The target is the outer membrane lipoprotein carrier protein LolA from Owenweeksia hongkongensis.

Target sequence: MRFKNILLLSFFLVASLLQAQSIPSPFLSDSSYVFASKMQYKDMVMQGYLAVQYTDACNFRASVNTTMGSTLLDLEWKDGVCTEHYVMDKLDNRFILNALKSDFELLFLQTLQKGKWKQDSIKKVSGHKYYLTFENDKLQQVDDKNWLGKLRRSLLFDYKNDDTQLKSIQLKHHNFALLLELTPLD

Starting binder sequence: MKREELKKFLEELDEILGEMSEEYNEAKDELRKIANNEKYDEDFDSYINILKNVVEDELYKEFQRLLKKQ

The predicted pose of the binder on its target:
Amino acid sequence: MRFKNILLLSFFLVASLLQAQSIPSPFLSDSSYVFASKMQYKDMVMQGYLAVQYTDACNFRASVNTTMGSTLLDLEWKDGVCTEHYVMDKLDNRFILNALKSDFELLFLQTLQKGKWKQDSIKKVSGHKYYLTFENDKLQQVDDKNWLGKLRRSLLFDYKNDDTQLKSIQLKHHNFALLLELTPLD
Amino acid sequence: MKREELKKFLEELDEILGEMSEEYNEAKDELRKIANNEKYDEDFDSYINILKNVVEDELYKEFQRLLKKQ
Repeated sequence: MRFKNILLLSFFLVASLLQAQSIPSPFLSDSSYVFASKMQYKDMVMQGYLAVQYTDACNFRASVNTTMGSTLLDLEWKDGVCTEHYVMDKLDNRFILNALKSDFELLFLQTLQKGKWKQDSIKKVSGHKYYLTFENDKLQQVDDKNWLGKLRRSLLFDYKNDDTQLKSIQLKHHNFALLLELTPLD
Repeated sequence: MKREELKKFLEELDEILGEMSEEYNEAKDELRKIANNEKYDEDFDSYINILKNVVEDELYKEFQRLLKKQ
């Protein structure tokens, strides 16, 4: 094997690693988080709890329960596959469920582990452009625009007194009346 | 009315596009059922927009496929 070929392979490996650099995240690997969840659809408000357990940035399990303890969703992402451990009947529509899966992938920053940087604060993933806003090196906002430039979703992180502890997470849909708000439970 | 506008939108897509993905075709079929008054209720406005999002994303994939054929 020629020395020149080894150098070329090493250069491509280093360049690939630099391009795959992860987004700063308030979520830690091998960690669990529990949130009070508030889902607002039009004038209806549904309260419950959301638990997420990370293995790493791409592998996690999320469950949503009512305040009474009944499970509404239990979804697990592992090795690029989302397993549906439980889905309530009203959500068991392919298009509705896939929209919810996409929302969880964005909420927990899996979506942003993919794709390519177009500029310092814009990441392209599957034809969508994600516009990232940082303040004090913390992710504050993500705006999701499709390939036609239509704003689909906004993800907002609110922090306690500019430190790394979260005060809330909001996901807003701009083309239908769905708002999800997560407030950490200690 | 929105149903007649949806029907015209679907007809225009059919005229412009050839064979499309299964995901596109299924989402379009759901939109057609709504347009024909087969599945109507108050929640369908949000469902229509979910389906339109799918259609728009599948159109991106088809456009990319056609560019690669050159």

Every structure and change in binding described here is predicted, not measured.

## Step 1: E30R

Q: Binder E30, in helix 2, rests against target F95. Where does E30R stand relative to the starting design in predicted binding?

A: Far behind, with no reliable placement on the target. A longer, positive side chain may fit poorly beside F95 and the target's positive R94.

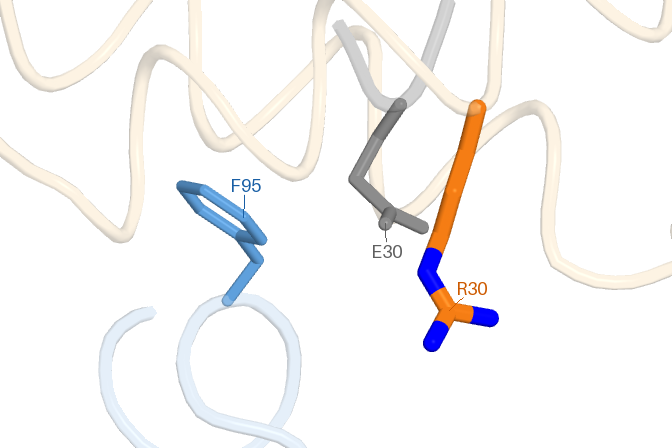
E30R is overlaid on the earlier pose near target F95, with the old side chain gray, the new one orange and target residues blue. Here and below, any dashes link polar atoms that lie close in one sampled model; a bond that most other predictions lack is treated as absent in the text.

## Step 2: D43V

Q: Binder D43, in helix 3, grazes target Y41. Would D43V help or hurt the modelled interaction?

A: Hurt, badly, leaving the binding arrangement uncertain. So light a contact hardly explains this, though valine may suit the helix less well.

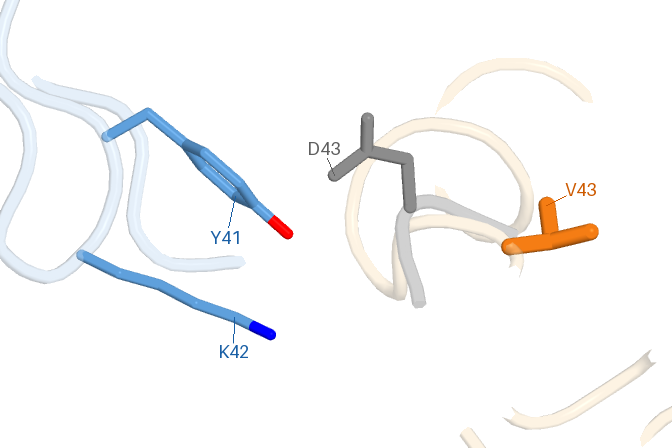
D43V is shown with target Y41 and K42.

## Step 3: K52I

Q: Binder K52, in helix 3, has no consistent contact with the target. What is K52I likely to do to predicted binding?

A: Enhance it, and this variant becomes the incumbent. I52 makes no lasting contact either, while binder N53 and D57 lose some interactions with target R152. The contacts do not explain the gain; removing a positive charge near target K150 and R152 might.

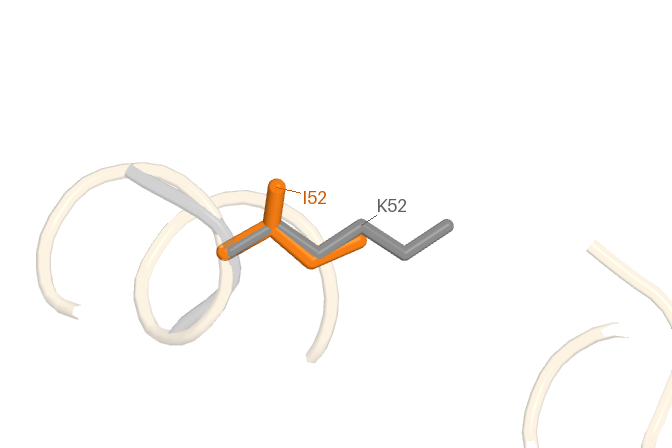
K52I is shown, with no target residue close enough to draw.

## Step 4: M20Y

Q: Binder M20 sits in a loop, without regular target contact. How does M20Y compare with the incumbent in predicted binding?

A: It comes out ahead and is kept. Y20 also stays off the target, and binder D43 and S46 lose hydrogen bonds to target Y41. Any benefit is presumably indirect, perhaps through the binder's fold.

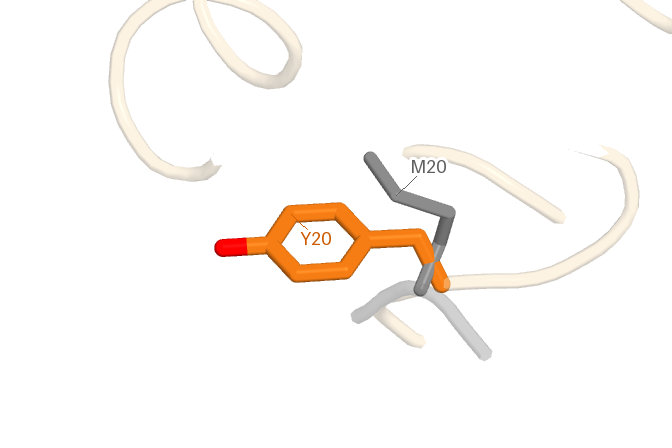
M20Y is shown, with no target residue nearby.

## Step 5: L59T/F63D

Q: In binder helix 3, L59 brushes target W147 and F63 lies against it. Does L59T/F63D help or hurt predicted binding?

A: It hurts greatly. T59 still brushes W147 and D63 still meets it, but polar side chains probably make poorer partners for its ring and may weaken the helix. Neither swap can be blamed alone.

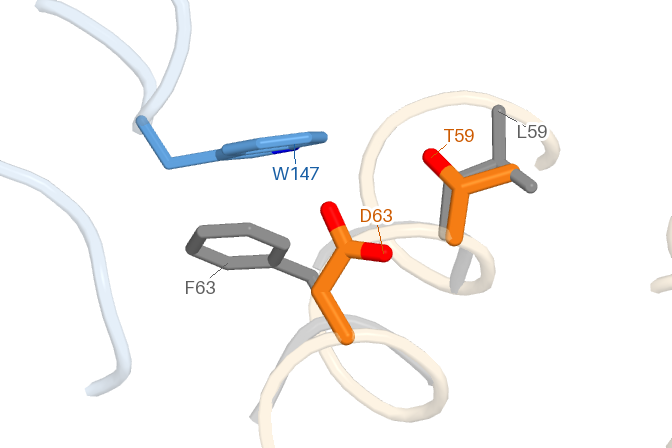
L59T/F63D is shown with target W147.

## Step 6: E56D

Q: Binder E56, in helix 3, hydrogen-bonds with target N146 and, through backbone, W147. It also touches target L148 and forms salt bridges with K150 and R152. What is E56D expected to do to binding?

A: Diminish it sharply, with no dependable docking. Aspartate keeps the charge but is one carbon shorter, so this network probably needs glutamate's reach.

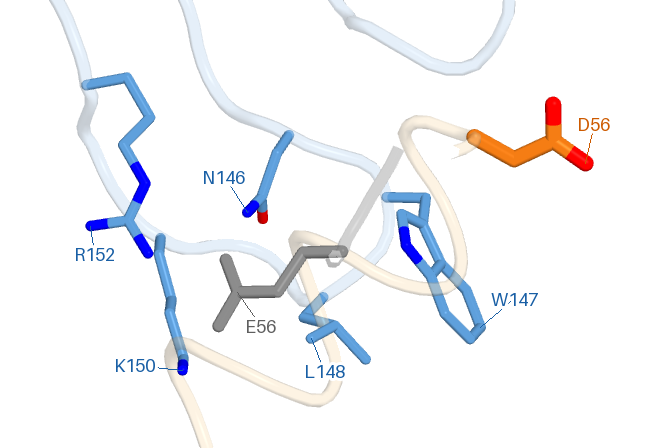
E56D is overlaid on the earlier pose with target N146, W147, L148, K150 and R152.

## Step 7: E26K/N49L

Q: Binder E26 forms a salt bridge with target R94. Binder N49 hydrogen-bonds to the backbone of target N175 and touches both it and F176. Where does E26K/N49L stand in predicted binding?

A: Behind the incumbent. K26 puts a positive charge beside R94, and L49 keeps only the F176 contact, since leucine's side chain cannot hydrogen-bond. Either change could be responsible.

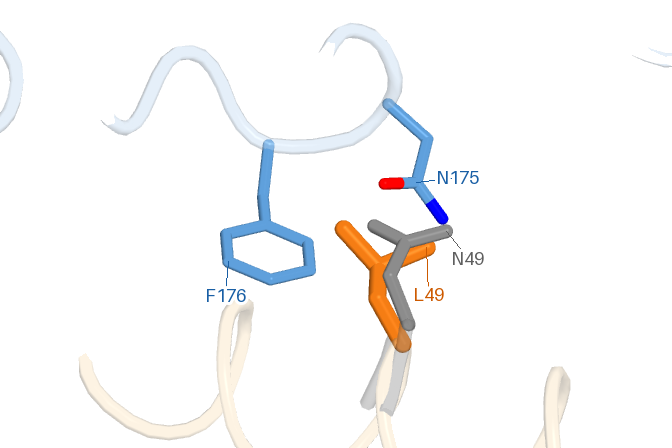
N49L is shown with target N175 and F176.

## Step 8: Y47A

Q: Binder Y47, in helix 3, hydrogen-bonds to target N93 and nestles against N93 and I96. Would Y47A help or hurt the computed interaction?

A: Hurt, severely, and the binder finds no convincing position. Alanine lacks both ring and hydroxyl, probably leaving this patch unfilled.

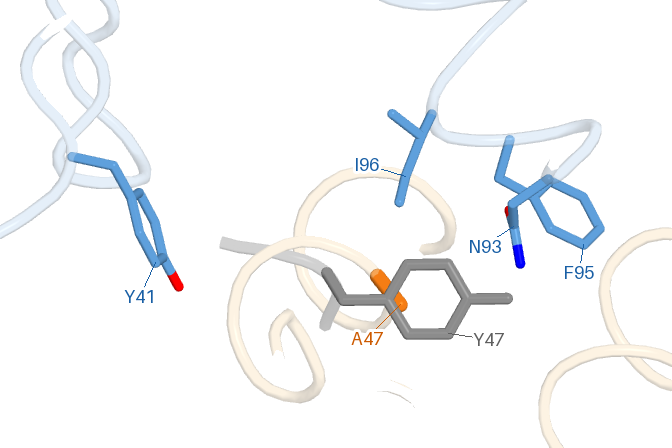
Y47A is shown with target Y41, N93, F95 and I96.

## Step 9: I52K/V54F

Q: Binder I52 makes no stable target contact, while binder V54 leans on target F95. What is the likely effect of I52K/V54F on modelled binding?

A: A steep decline, with no trustworthy arrangement of the complex. Restoring lysine undoes the gain of step 3 and may contribute, but this pair cannot show what F54 does alone.

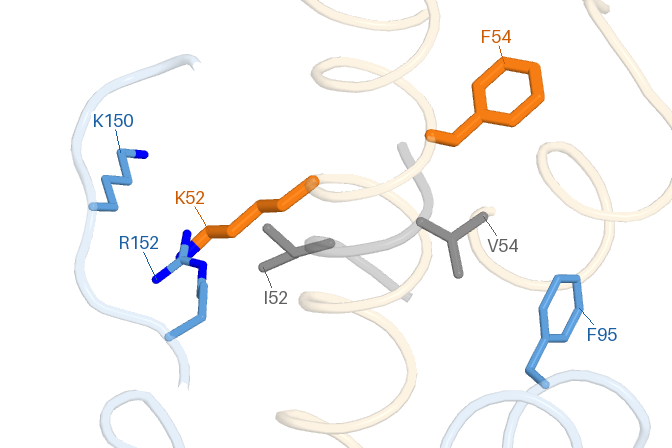
I52K/V54F is overlaid on the earlier pose with target F95, K150 and R152.

## Step 10: Y47T

Q: The incumbent retains Y47, which contacts target N93 and I96. Where does Y47T place in predicted binding?

A: Behind. T47 only skims I96 and loses N93, although binder S46 regains its hydrogen bond to target Y41. Threonine fares less badly than alanine, but both results suggest that this site needs tyrosine's size and reach.

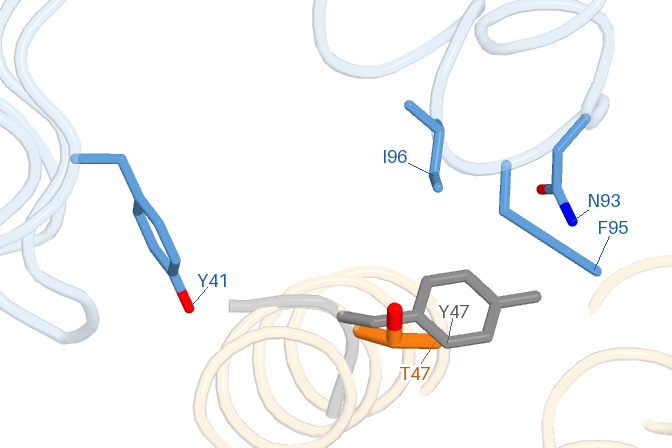
Y47T is shown with target Y41, N93, F95 and I96.

## Step 11: S46R

Q: Binder S46, in helix 3, sits against target Y41 and F176. Is S46R predicted to help or hurt the interaction?

A: Hurt, heavily, with no credible bound position. Arginine is probably too bulky for the space by these rings, and its charge may be unwelcome near target K42.

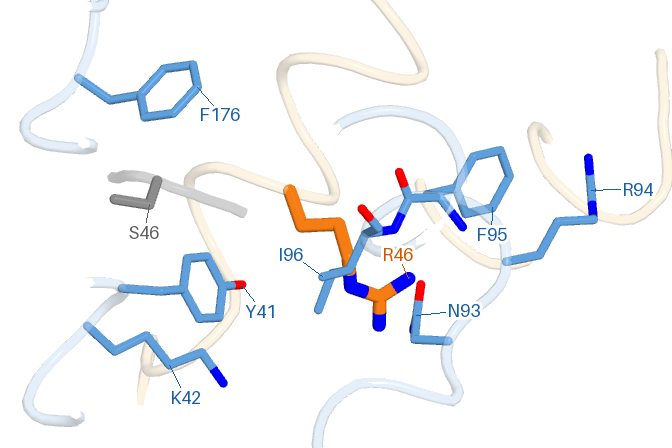
S46R is overlaid on the earlier pose amid target residues including Y41, K42 and F176.

## Step 12: L17D/V54F

Q: Binder L17 lies in a loop with no sustained target contact, and V54 touches target F95. What should L17D/V54F do to predicted binding?

A: Enhance it, and both swaps carry forward. D17 stays off the target, while F54 meets F95, plausibly offering more surface than valine. Binder E23 now also rests against target R94, and S46 hydrogen-bonds to target Y41. Neither swap earns sole credit, but F54 is evidently tolerated, which casts suspicion on lysine in step 9.

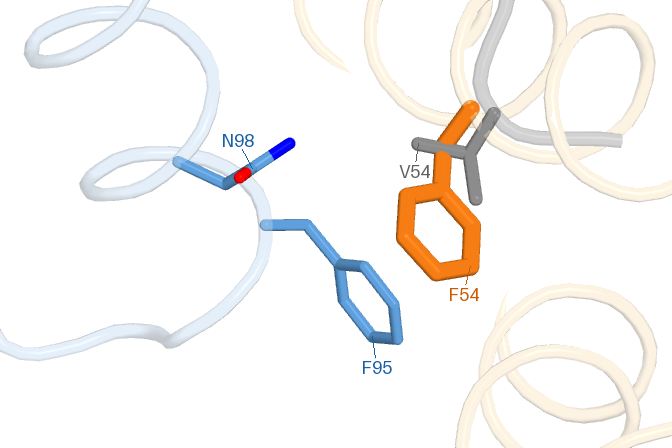
V54F is shown with target F95 and N98.

## Step 13: Y60M

Q: Binder Y60, in helix 3, covers target S126, G127 and W147. Where does Y60M stand against the incumbent in computed binding?

A: Behind it. M60 keeps G127 and W147 but loses S126. A flat ring probably spans these target loops better than a narrow, flexible chain.

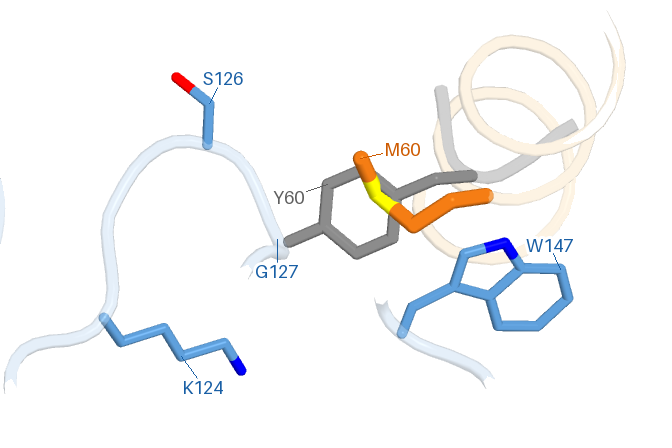
Y60M is shown with target K124, S126, G127 and W147.

## Step 14: N53D/F63S

Q: Binder N53 hydrogen-bonds to target R152 and N175, and binder F63 presses on target W147. Would N53D/F63S help or hurt predicted binding?

A: Neither, really, so the incumbent stays. D53 adds a salt bridge with R152 and keeps a hydrogen bond to N175, while S63 hardly reaches W147. A gain and a loss may cancel, or both may be minor.

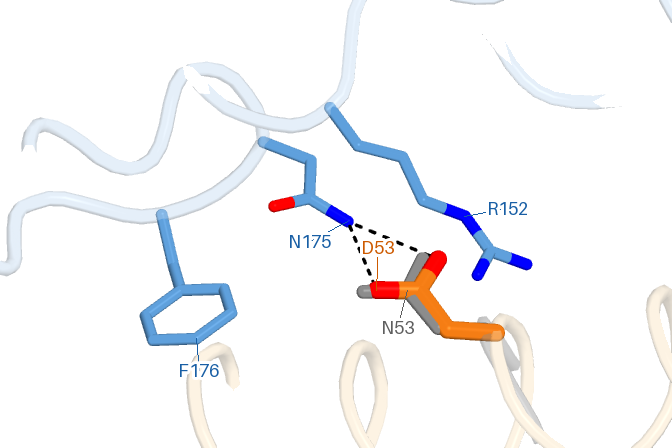
N53D is shown with target R152, N175 and F176.

## Step 15: F54W

Q: Binder F54 rests on target F95. What is F54W likely to do to modelled binding?

A: Diminish it. W54 keeps F95 and also reaches target N98, so lost contact is not the explanation. Tryptophan may be too large to sit comfortably here.

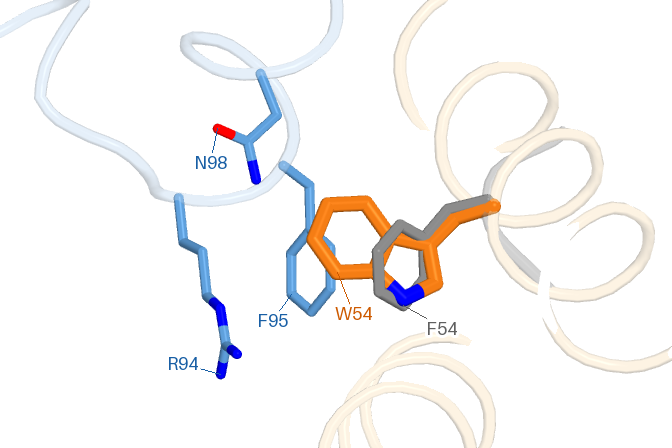
F54W is shown with target R94, F95 and N98.

## What the target wants

The best design is the incumbent from step 12, carrying L17D/M20Y/K52I/V54F, and it is predicted to bind far better than the start.

Final binder sequence: MKREELKKFLEELDEIDGEYSEEYNEAKDELRKIANNEKYDEDFDSYINILINFVEDELYKEFQRLLKKQ

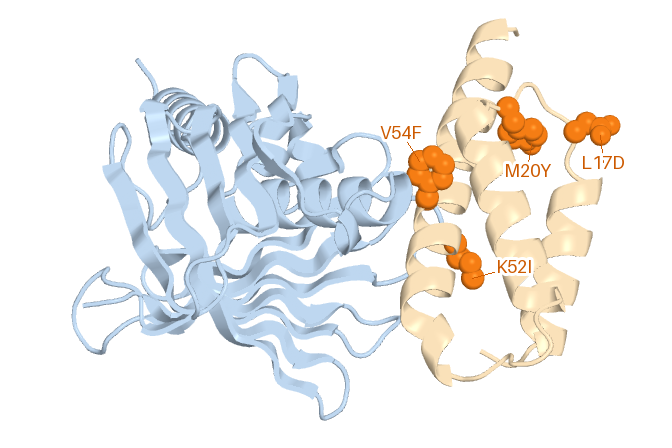
The final complex shows the target in pale blue, the binder in pale orange and the changed side chains as orange spheres.

The predictions favor a nonpolar patch around target F95, supplied by binder A27, I50, L51 and F54, with phenylalanine preferred to tryptophan at 54. They favor tyrosine at binder 47 for target N93 and I96, tyrosine at 60 for target S126, G127 and W147, and a small serine at 46 beside target Y41 and F176.

Around that patch, the modelled interface pairs binder acids with target bases: E23 and E26 with R94, E42 with K42, and full-length E56 with K150 and R152. Binder N49, N53 and D57 add hydrogen bonds to target N175, R152 and H128. Away from direct contact, the predictions favor binder Y20 and I52, with D17 supported only alongside F54.

They argue against arginine at binder 30 or 46, lysine at 52, valine at 43, and shortening Y47 or E56. The pairs E26K/N49L and L59T/F63D are also disfavored, though their individual swaps remain untested.